# Tuning an antibody Fv against a bacterial OB-fold protein

The surface this antibody covers is a set of strands and short loops, with exposed hydrophobic side chains, accessible backbone and a few charges. It belongs to a tRNA/helicase-type, nucleic acid binding OB-fold protein from Pseudomonadota. All structures and binding effects here are computer predictions, not bench measurements.

Target: MRAGARGAALAFACAIALAGCDYLPFGYTSIKEITEAPARFKGKEIKLKGKAEGATSLLGFRAFLLRDDTGEIMVVTTGELPASGASVALKGTVKSAMIIGGSSVGLRVEETKRLR

Starting Fv: VH: DVQLQESGPSLVKPSQTLSLTCSVTGDSISSDSWSWIRKFPGNRLEYMGYVNLKGTTGYNPSLKSRISITRDTSKNQYYLDLNSVTTEDTATYYCANTSLDYWGQGTLVTVSA VL: DIVLTQSPATLSVTPGNSVSLSCRASQSVEVWFHWYQQKSHESPRLLIKYRSTRASGIPSRFRGRGRGTRFRLSINSVETEDFGMYFCQQIHNDLYTFGGGTKLEIK

Folding the sequences together gives this model.
């Protein structure tokens, strides 16, 4: 381990302590993070991964339910609908119609890019 | 905060066109898809149709010859027109986002001579 | 069209007791199945989405279950604020339909 890494580790430790528990080293956002604090993510591009649970043509759009270990969220896409049970990783934008008492209604992710 | 408010006449005569407005405040209607739903006397709910983000519409087949849903993004409003109404169109009409997790208060429209 | 058949039409219960409401779909709706509550003089409120996930702010006494074409909403230890109408809904393949509703009323 290099001496410079110790200084970086201390800075990261301070940031972790201030921000609470876990930082995800892989750049993926958990679905629970989005659903518990949707206002922080509205309009922001994020990376998600999980398993597709169902697919449908929804009101002129294609949609599937994406589930990780923490929850599920609807994904709207213009790309191919994944098979049920398929592992999916994607970039998308968090969308909602409104914020009421800190909660978003109409919460979904609009896929911008399929990563796998 | 976003608010949905239905407005329009409470009484319409048979054979006329029922016209309702949903006013959306607090966010742009271009950012979501919007729906009309009605509840009949006796508590039956009927999904009427939608206008999506692109302005594309889809209608319940039972209504498709009589219904039109349009929007005006400059006024942040969307509209329901239901032609050739009969007394069977008496209902409480709701606007809502298309996920149906937020609804307006509803407006009762009575169709009577 | 996918037809949703709710039963019973009316369910009378004493507060504190538990109930279960049924909804049957005429064909599979996969995960695209929701439950709504509507109290008198209010707009419908989303209770359960995607068969079993409680919407934000919904108490844990509400539980959704379902497989295939059969779905149930359970309310454990009914409270006085729970009385009203309950509707199932499906959103599979562009056409939304609702069940005919179950009225939950005080015994």

Numbering runs sequentially along each chain. Binder residues carry HC (heavy chain) or LC (light chain), and unlabelled residues are the target's. Each trial is compared with the reference, the best design so far.

## The heavy chain around target Leu59 and Met98

Trial 1, HC Y50V + HC T98K + LC E30H, is predicted to weaken binding severely. In the reference, HC Tyr50 hydrogen bonds to the backbone of Leu59 and Gly60, both HC positions rest against Leu59, and LC Glu30 only grazes the target. The variant cannot be docked reliably. Losing a hydroxyl and putting charge beside a leucine are plausible but unseparated causes.

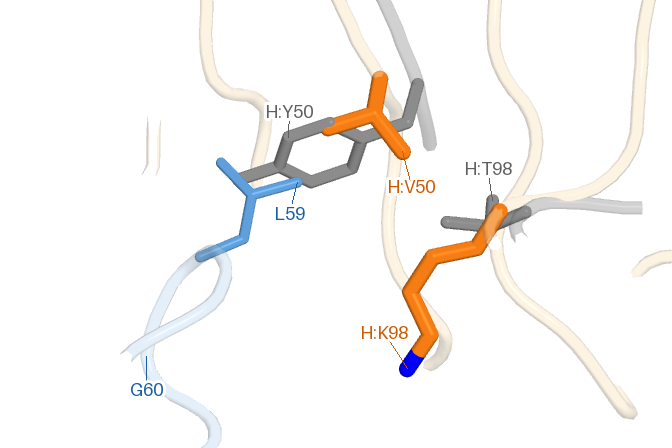
HC Y50V + HC T98K near Leu59 and Gly60, with old side chains gray, new ones orange and target residues blue. Throughout, dashed lines are the polar contacts of just the one model drawn; the text counts only contacts that most of the models share.

Trial 2, HC D27M + HC L53V + HC T98L, leaves predicted affinity about level. HC Met27 trades a salt bridge with Lys42 for packing on Ala97 and Met98. HC Val53 still touches Phe61, and HC Leu98 keeps Leu59 while reaching Arg108. Some backbone hydrogen bonds disappear elsewhere, so gains and losses may cancel. The reference stays.

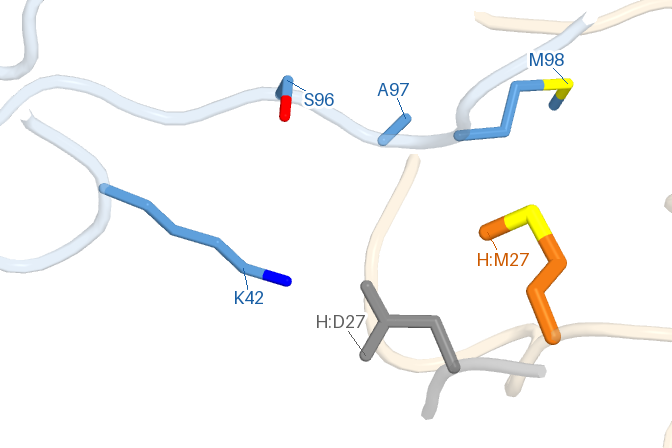
HC D27M beside Lys42, Ala97 and Met98.

## The light chain along target Gly54 to Ser57

Trial 3 is LC W32F, and predicted binding hardly moves. The smaller CDR1 ring loses Gly54 and Ala55 but still covers Thr56, Ala63, Phe64 and Met74, which apparently suffices. Tryptophan is retained.

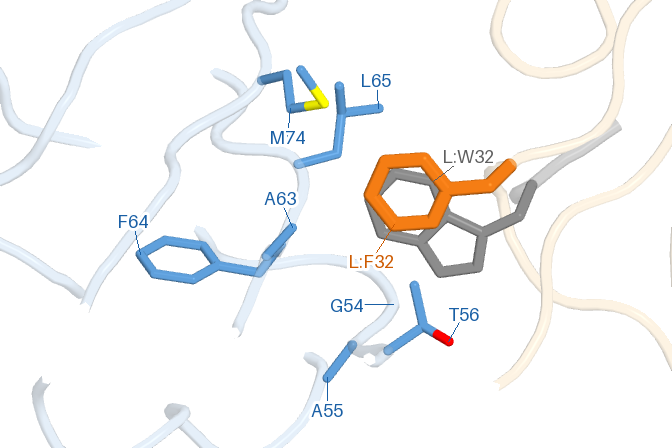
LC W32F among Gly54, Thr56, Phe64 and Met74.

With LC N93Q in trial 4, predicted affinity falls. The backbone of LC Asn93 bonds to Thr56, whereas glutamine merely brushes Leu58. Neighbouring LC Asp94 also loses its bonds to the backbone of Ser57 and Leu59, suggesting that the longer side chain can unsettle CDR3.

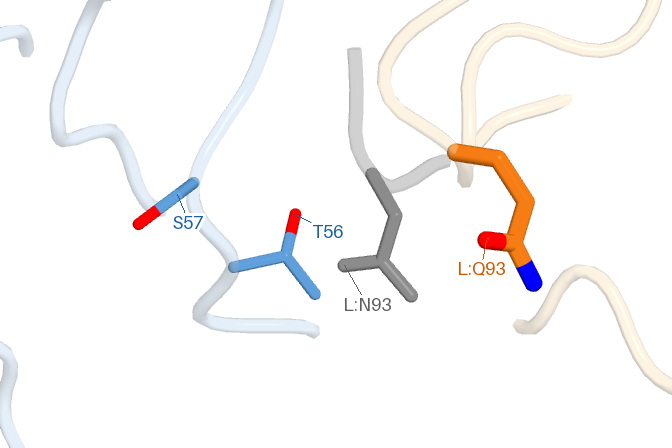
LC N93Q next to Thr56 and Ser57.

Trial 5, LC L95Q, is predicted to strengthen binding and becomes the reference. Neither side chain keeps contact with the target. However, LC His92 now packs on Thr56 and LC Asn93 pairs backbone to backbone with Ser57, so the swap probably acts through the shape of CDR3.

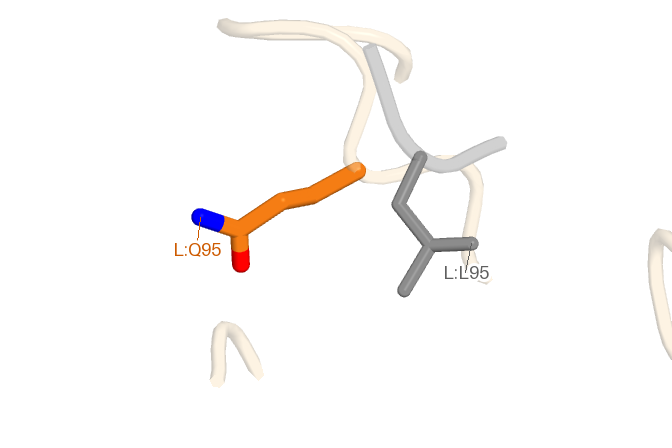
LC L95Q, with no target residue near enough to draw.

## The heavy chain beside target Phe61

In trial 6, HC L53S + HC K54R + HC L100F, predicted affinity rises, and all three swaps carry forward. In CDR2, HC position 53 contacts the target only faintly before and after, while HC Arg54 lies on Phe61 as lysine did. HC position 100 has no lasting contact either way. HC Ser33 gains packing on Leu59, but the contacts leave the improvement largely unexplained.

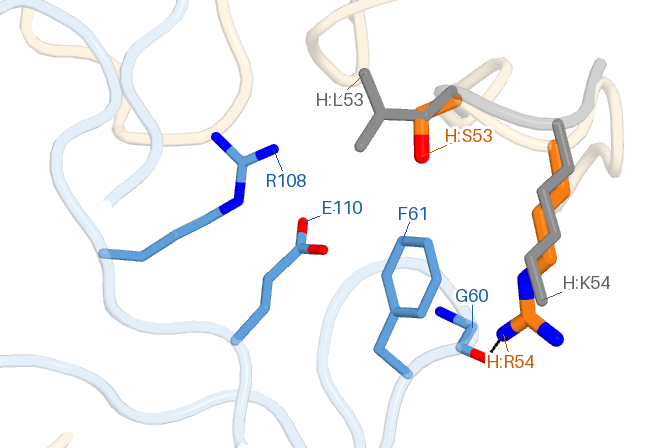
HC K54R + HC L53S near Phe61, Arg108 and Glu110.

Trial 7, HC S31R + HC R54K + HC S99D, is predicted to weaken binding. HC Arg31 keeps the backbone bond to Arg108, HC Lys54 stays on Phe61, and HC Asp99 moves closer to Gly106. Meanwhile, HC Asp27 loses its salt bridge with Lys42. The added positive charge in CDR1 might disturb that pair, though no swap is tested alone.

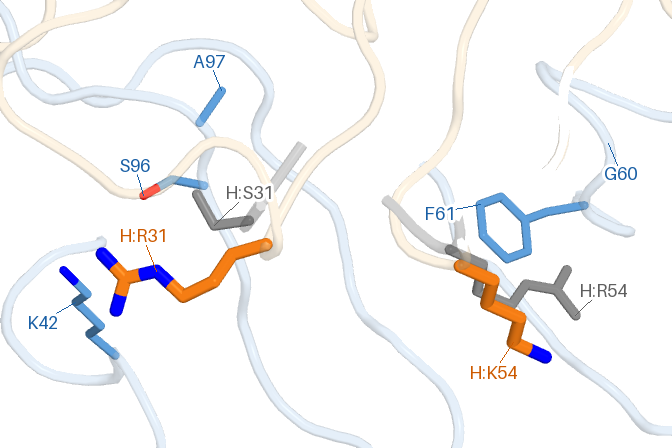
HC S31R + HC R54K with Lys42, Phe61 and Ala97.

## The central interface and its rim

Predicted affinity falls in trial 8, LC W32Y. Tyrosine hydrogen bonds to the backbone of Gly54 and Leu65 but gives up tryptophan's packing on Phe64, Leu65 and Met74. LC His92 also lets go of Thr56. Since phenylalanine is tolerated in trial 3, the hydroxyl may be drawing the ring off the hydrophobic patch.

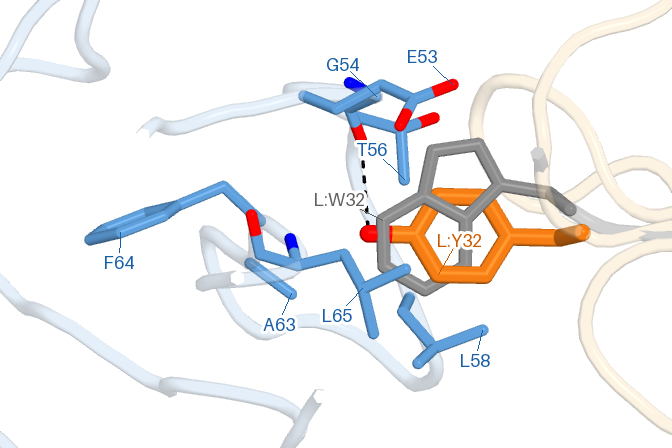
LC W32Y near Gly54, Thr56, Phe64 and Leu65.

Trial 9 combines HC S33R + HC D101T + LC D94E, and predicted binding drops sharply. Originally, HC Ser33 touches Leu59, HC Asp101 touches Val105, and LC Asp94 bonds to the backbone of Ser57, Leu59 and Gly60. No trustworthy complex emerges. Arginine could crowd Leu59, and glutamate could be too long for aspartate's bonds, but both are guesses.

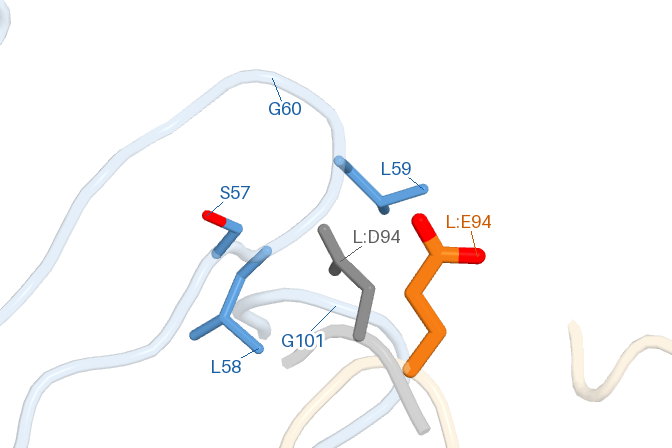
LC D94E beside the stretch from Ser57 to Gly60.

Trial 10, HC N97Q + LC Y50H + LC H92Q, makes little difference to predicted affinity. HC Gln97 keeps Val105 and adds Ala97. LC His50 preserves the packing on Leu65 and Glu72 and adds a hydrogen bond to the latter. Perhaps offsetting this, LC Gln92 loses histidine's bond to Thr56. The reference is unchanged.

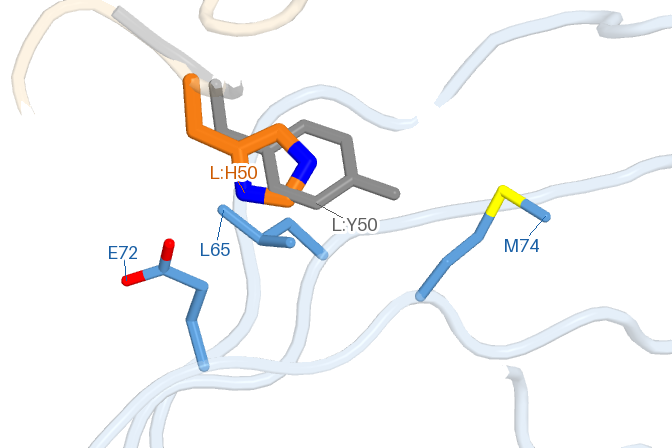
LC Y50H with Leu65, Glu72 and Met74.

HC R54E, trial 11, is also predicted to be roughly neutral. Glutamate lies on Phe61 as arginine and lysine do, suggesting that the carbon portion of the side chain matters more than its charge. Arginine stays.

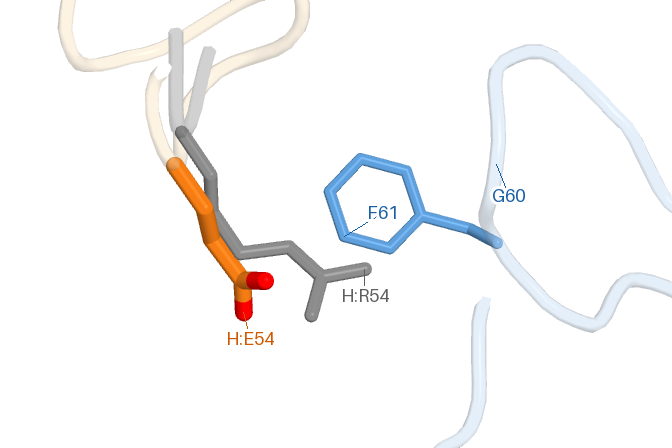
HC R54E beside Gly60 and Phe61.

Trial 12, HC N52V + LC W32Y + LC Y96W, is predicted to weaken binding greatly. In the reference, HC Asn52 and LC Tyr96 both hydrogen bond to the Leu59 backbone, and LC Trp32 covers Phe64 and Met74. The variant has no dependable binding mode. LC W32Y is already unfavorable alone, and replacing both partners of Leu59 probably compounds it.

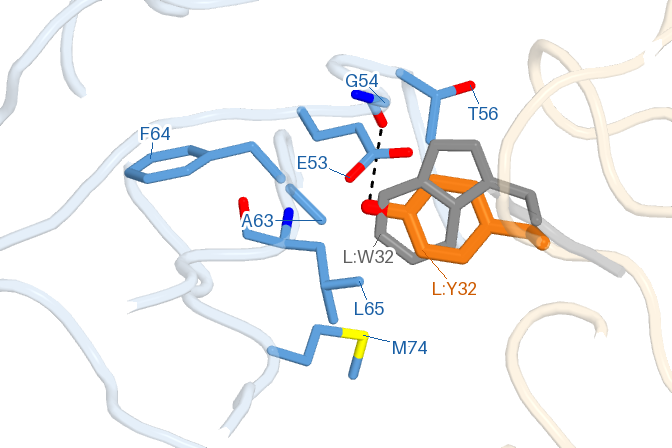
LC W32Y among Gly54, Thr56, Phe64 and Met74.

## Around target Arg108 and Glu53

Trial 13 brings HC S33A + HC S53E + HC S99L, and predicted affinity rises. HC Ala33 keeps the Leu59 contact. HC Glu53 packs on Phe61, which serine only skimmed, and forms a salt bridge with Arg108. HC Leu99 turns a glancing contact with Gly106 into packing on both Gly106 and Met74. Complementary charge and added hydrophobic cover could both contribute. This becomes the reference.

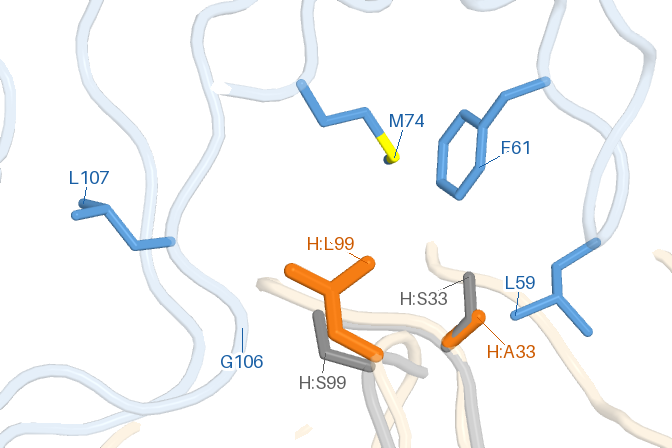
HC S99L + HC S33A near Leu59, Met74 and Gly106.

For trial 14, HC Y50L + LC R51N + LC N93K, predicted affinity falls steeply. HC Leu50 still touches Leu59 but lacks tyrosine's hydrogen bond to Gly60. LC Asn51 forfeits the salt bridge with Glu53, and LC Lys93 keeps the backbone bond to Thr56 while losing asparagine's other bonds. HC Glu53 also parts from Arg108, so the losses span both chains.

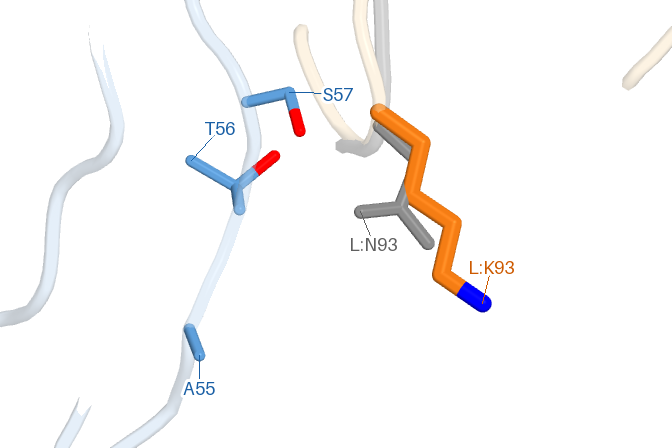
LC N93K alongside Ala55, Thr56 and Ser57.

Trial 15, HC D101Q + LC R51D + LC N93Q, is predicted to weaken binding. HC Gln101 stays on Val105 but loses the bond to Gly106. LC Asp51 replaces the salt bridge to Glu53 with a likely repulsion. This time LC Gln93 keeps its backbone bonds, losing only the side-chain bond to Thr56.

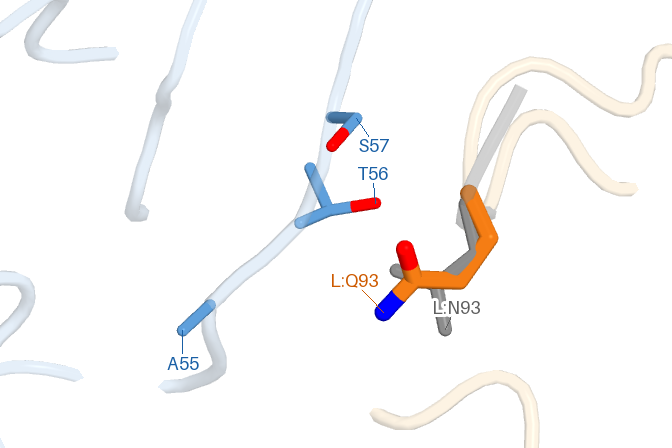
LC N93Q beside Ala55, Thr56 and Ser57.

## What the target wants

The best design comes from trial 13 and is predicted to bind far more strongly than the start. It carries HC S33A + HC L53E + HC K54R + HC S99L + HC L100F + LC L95Q.

Final Fv: VH: DVQLQESGPSLVKPSQTLSLTCSVTGDSISSDAWSWIRKFPGNRLEYMGYVNERGTTGYNPSLKSRISITRDTSKNQYYLDLNSVTTEDTATYYCANTLFDYWGQGTLVTVSA VL: DIVLTQSPATLSVTPGNSVSLSCRASQSVEVWFHWYQQKSHESPRLLIKYRSTRASGIPSRFRGRGRGTRFRLSINSVETEDFGMYFCQQIHNDQYTFGGGTKLEIK

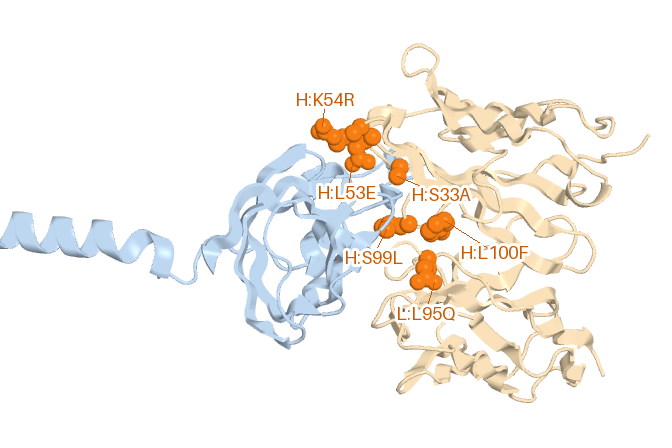
The final complex, with the target pale blue, the binder pale orange and side chains that differ from the start as orange spheres.

The predictions favor hydrogen bonding to the exposed stretch from Thr56 to Gly60. HC Tyr50, HC Asn52, LC Asn93, LC Asp94 and LC Tyr96 provide it, with LC Gln95 probably helping indirectly. Every trial replacing one of those bonding residues loses predicted affinity, although only LC Asn93 is tested alone.

The Phe64 and Met74 patch suits tryptophan or phenylalanine at LC position 32. The best design also places HC Leu99 on Met74, small HC Ala33 against Leu59, HC Glu53 opposite Arg108 and LC Arg51 opposite Glu53, though this evidence comes from combined swaps. HC position 54 accepts either charge.

On these predictions, avoid tyrosine at LC position 32 and longer side chains at LC position 93. More tentatively, avoid an acid facing Glu53 and bulky positive residues at HC positions 33 and 98, against Leu59.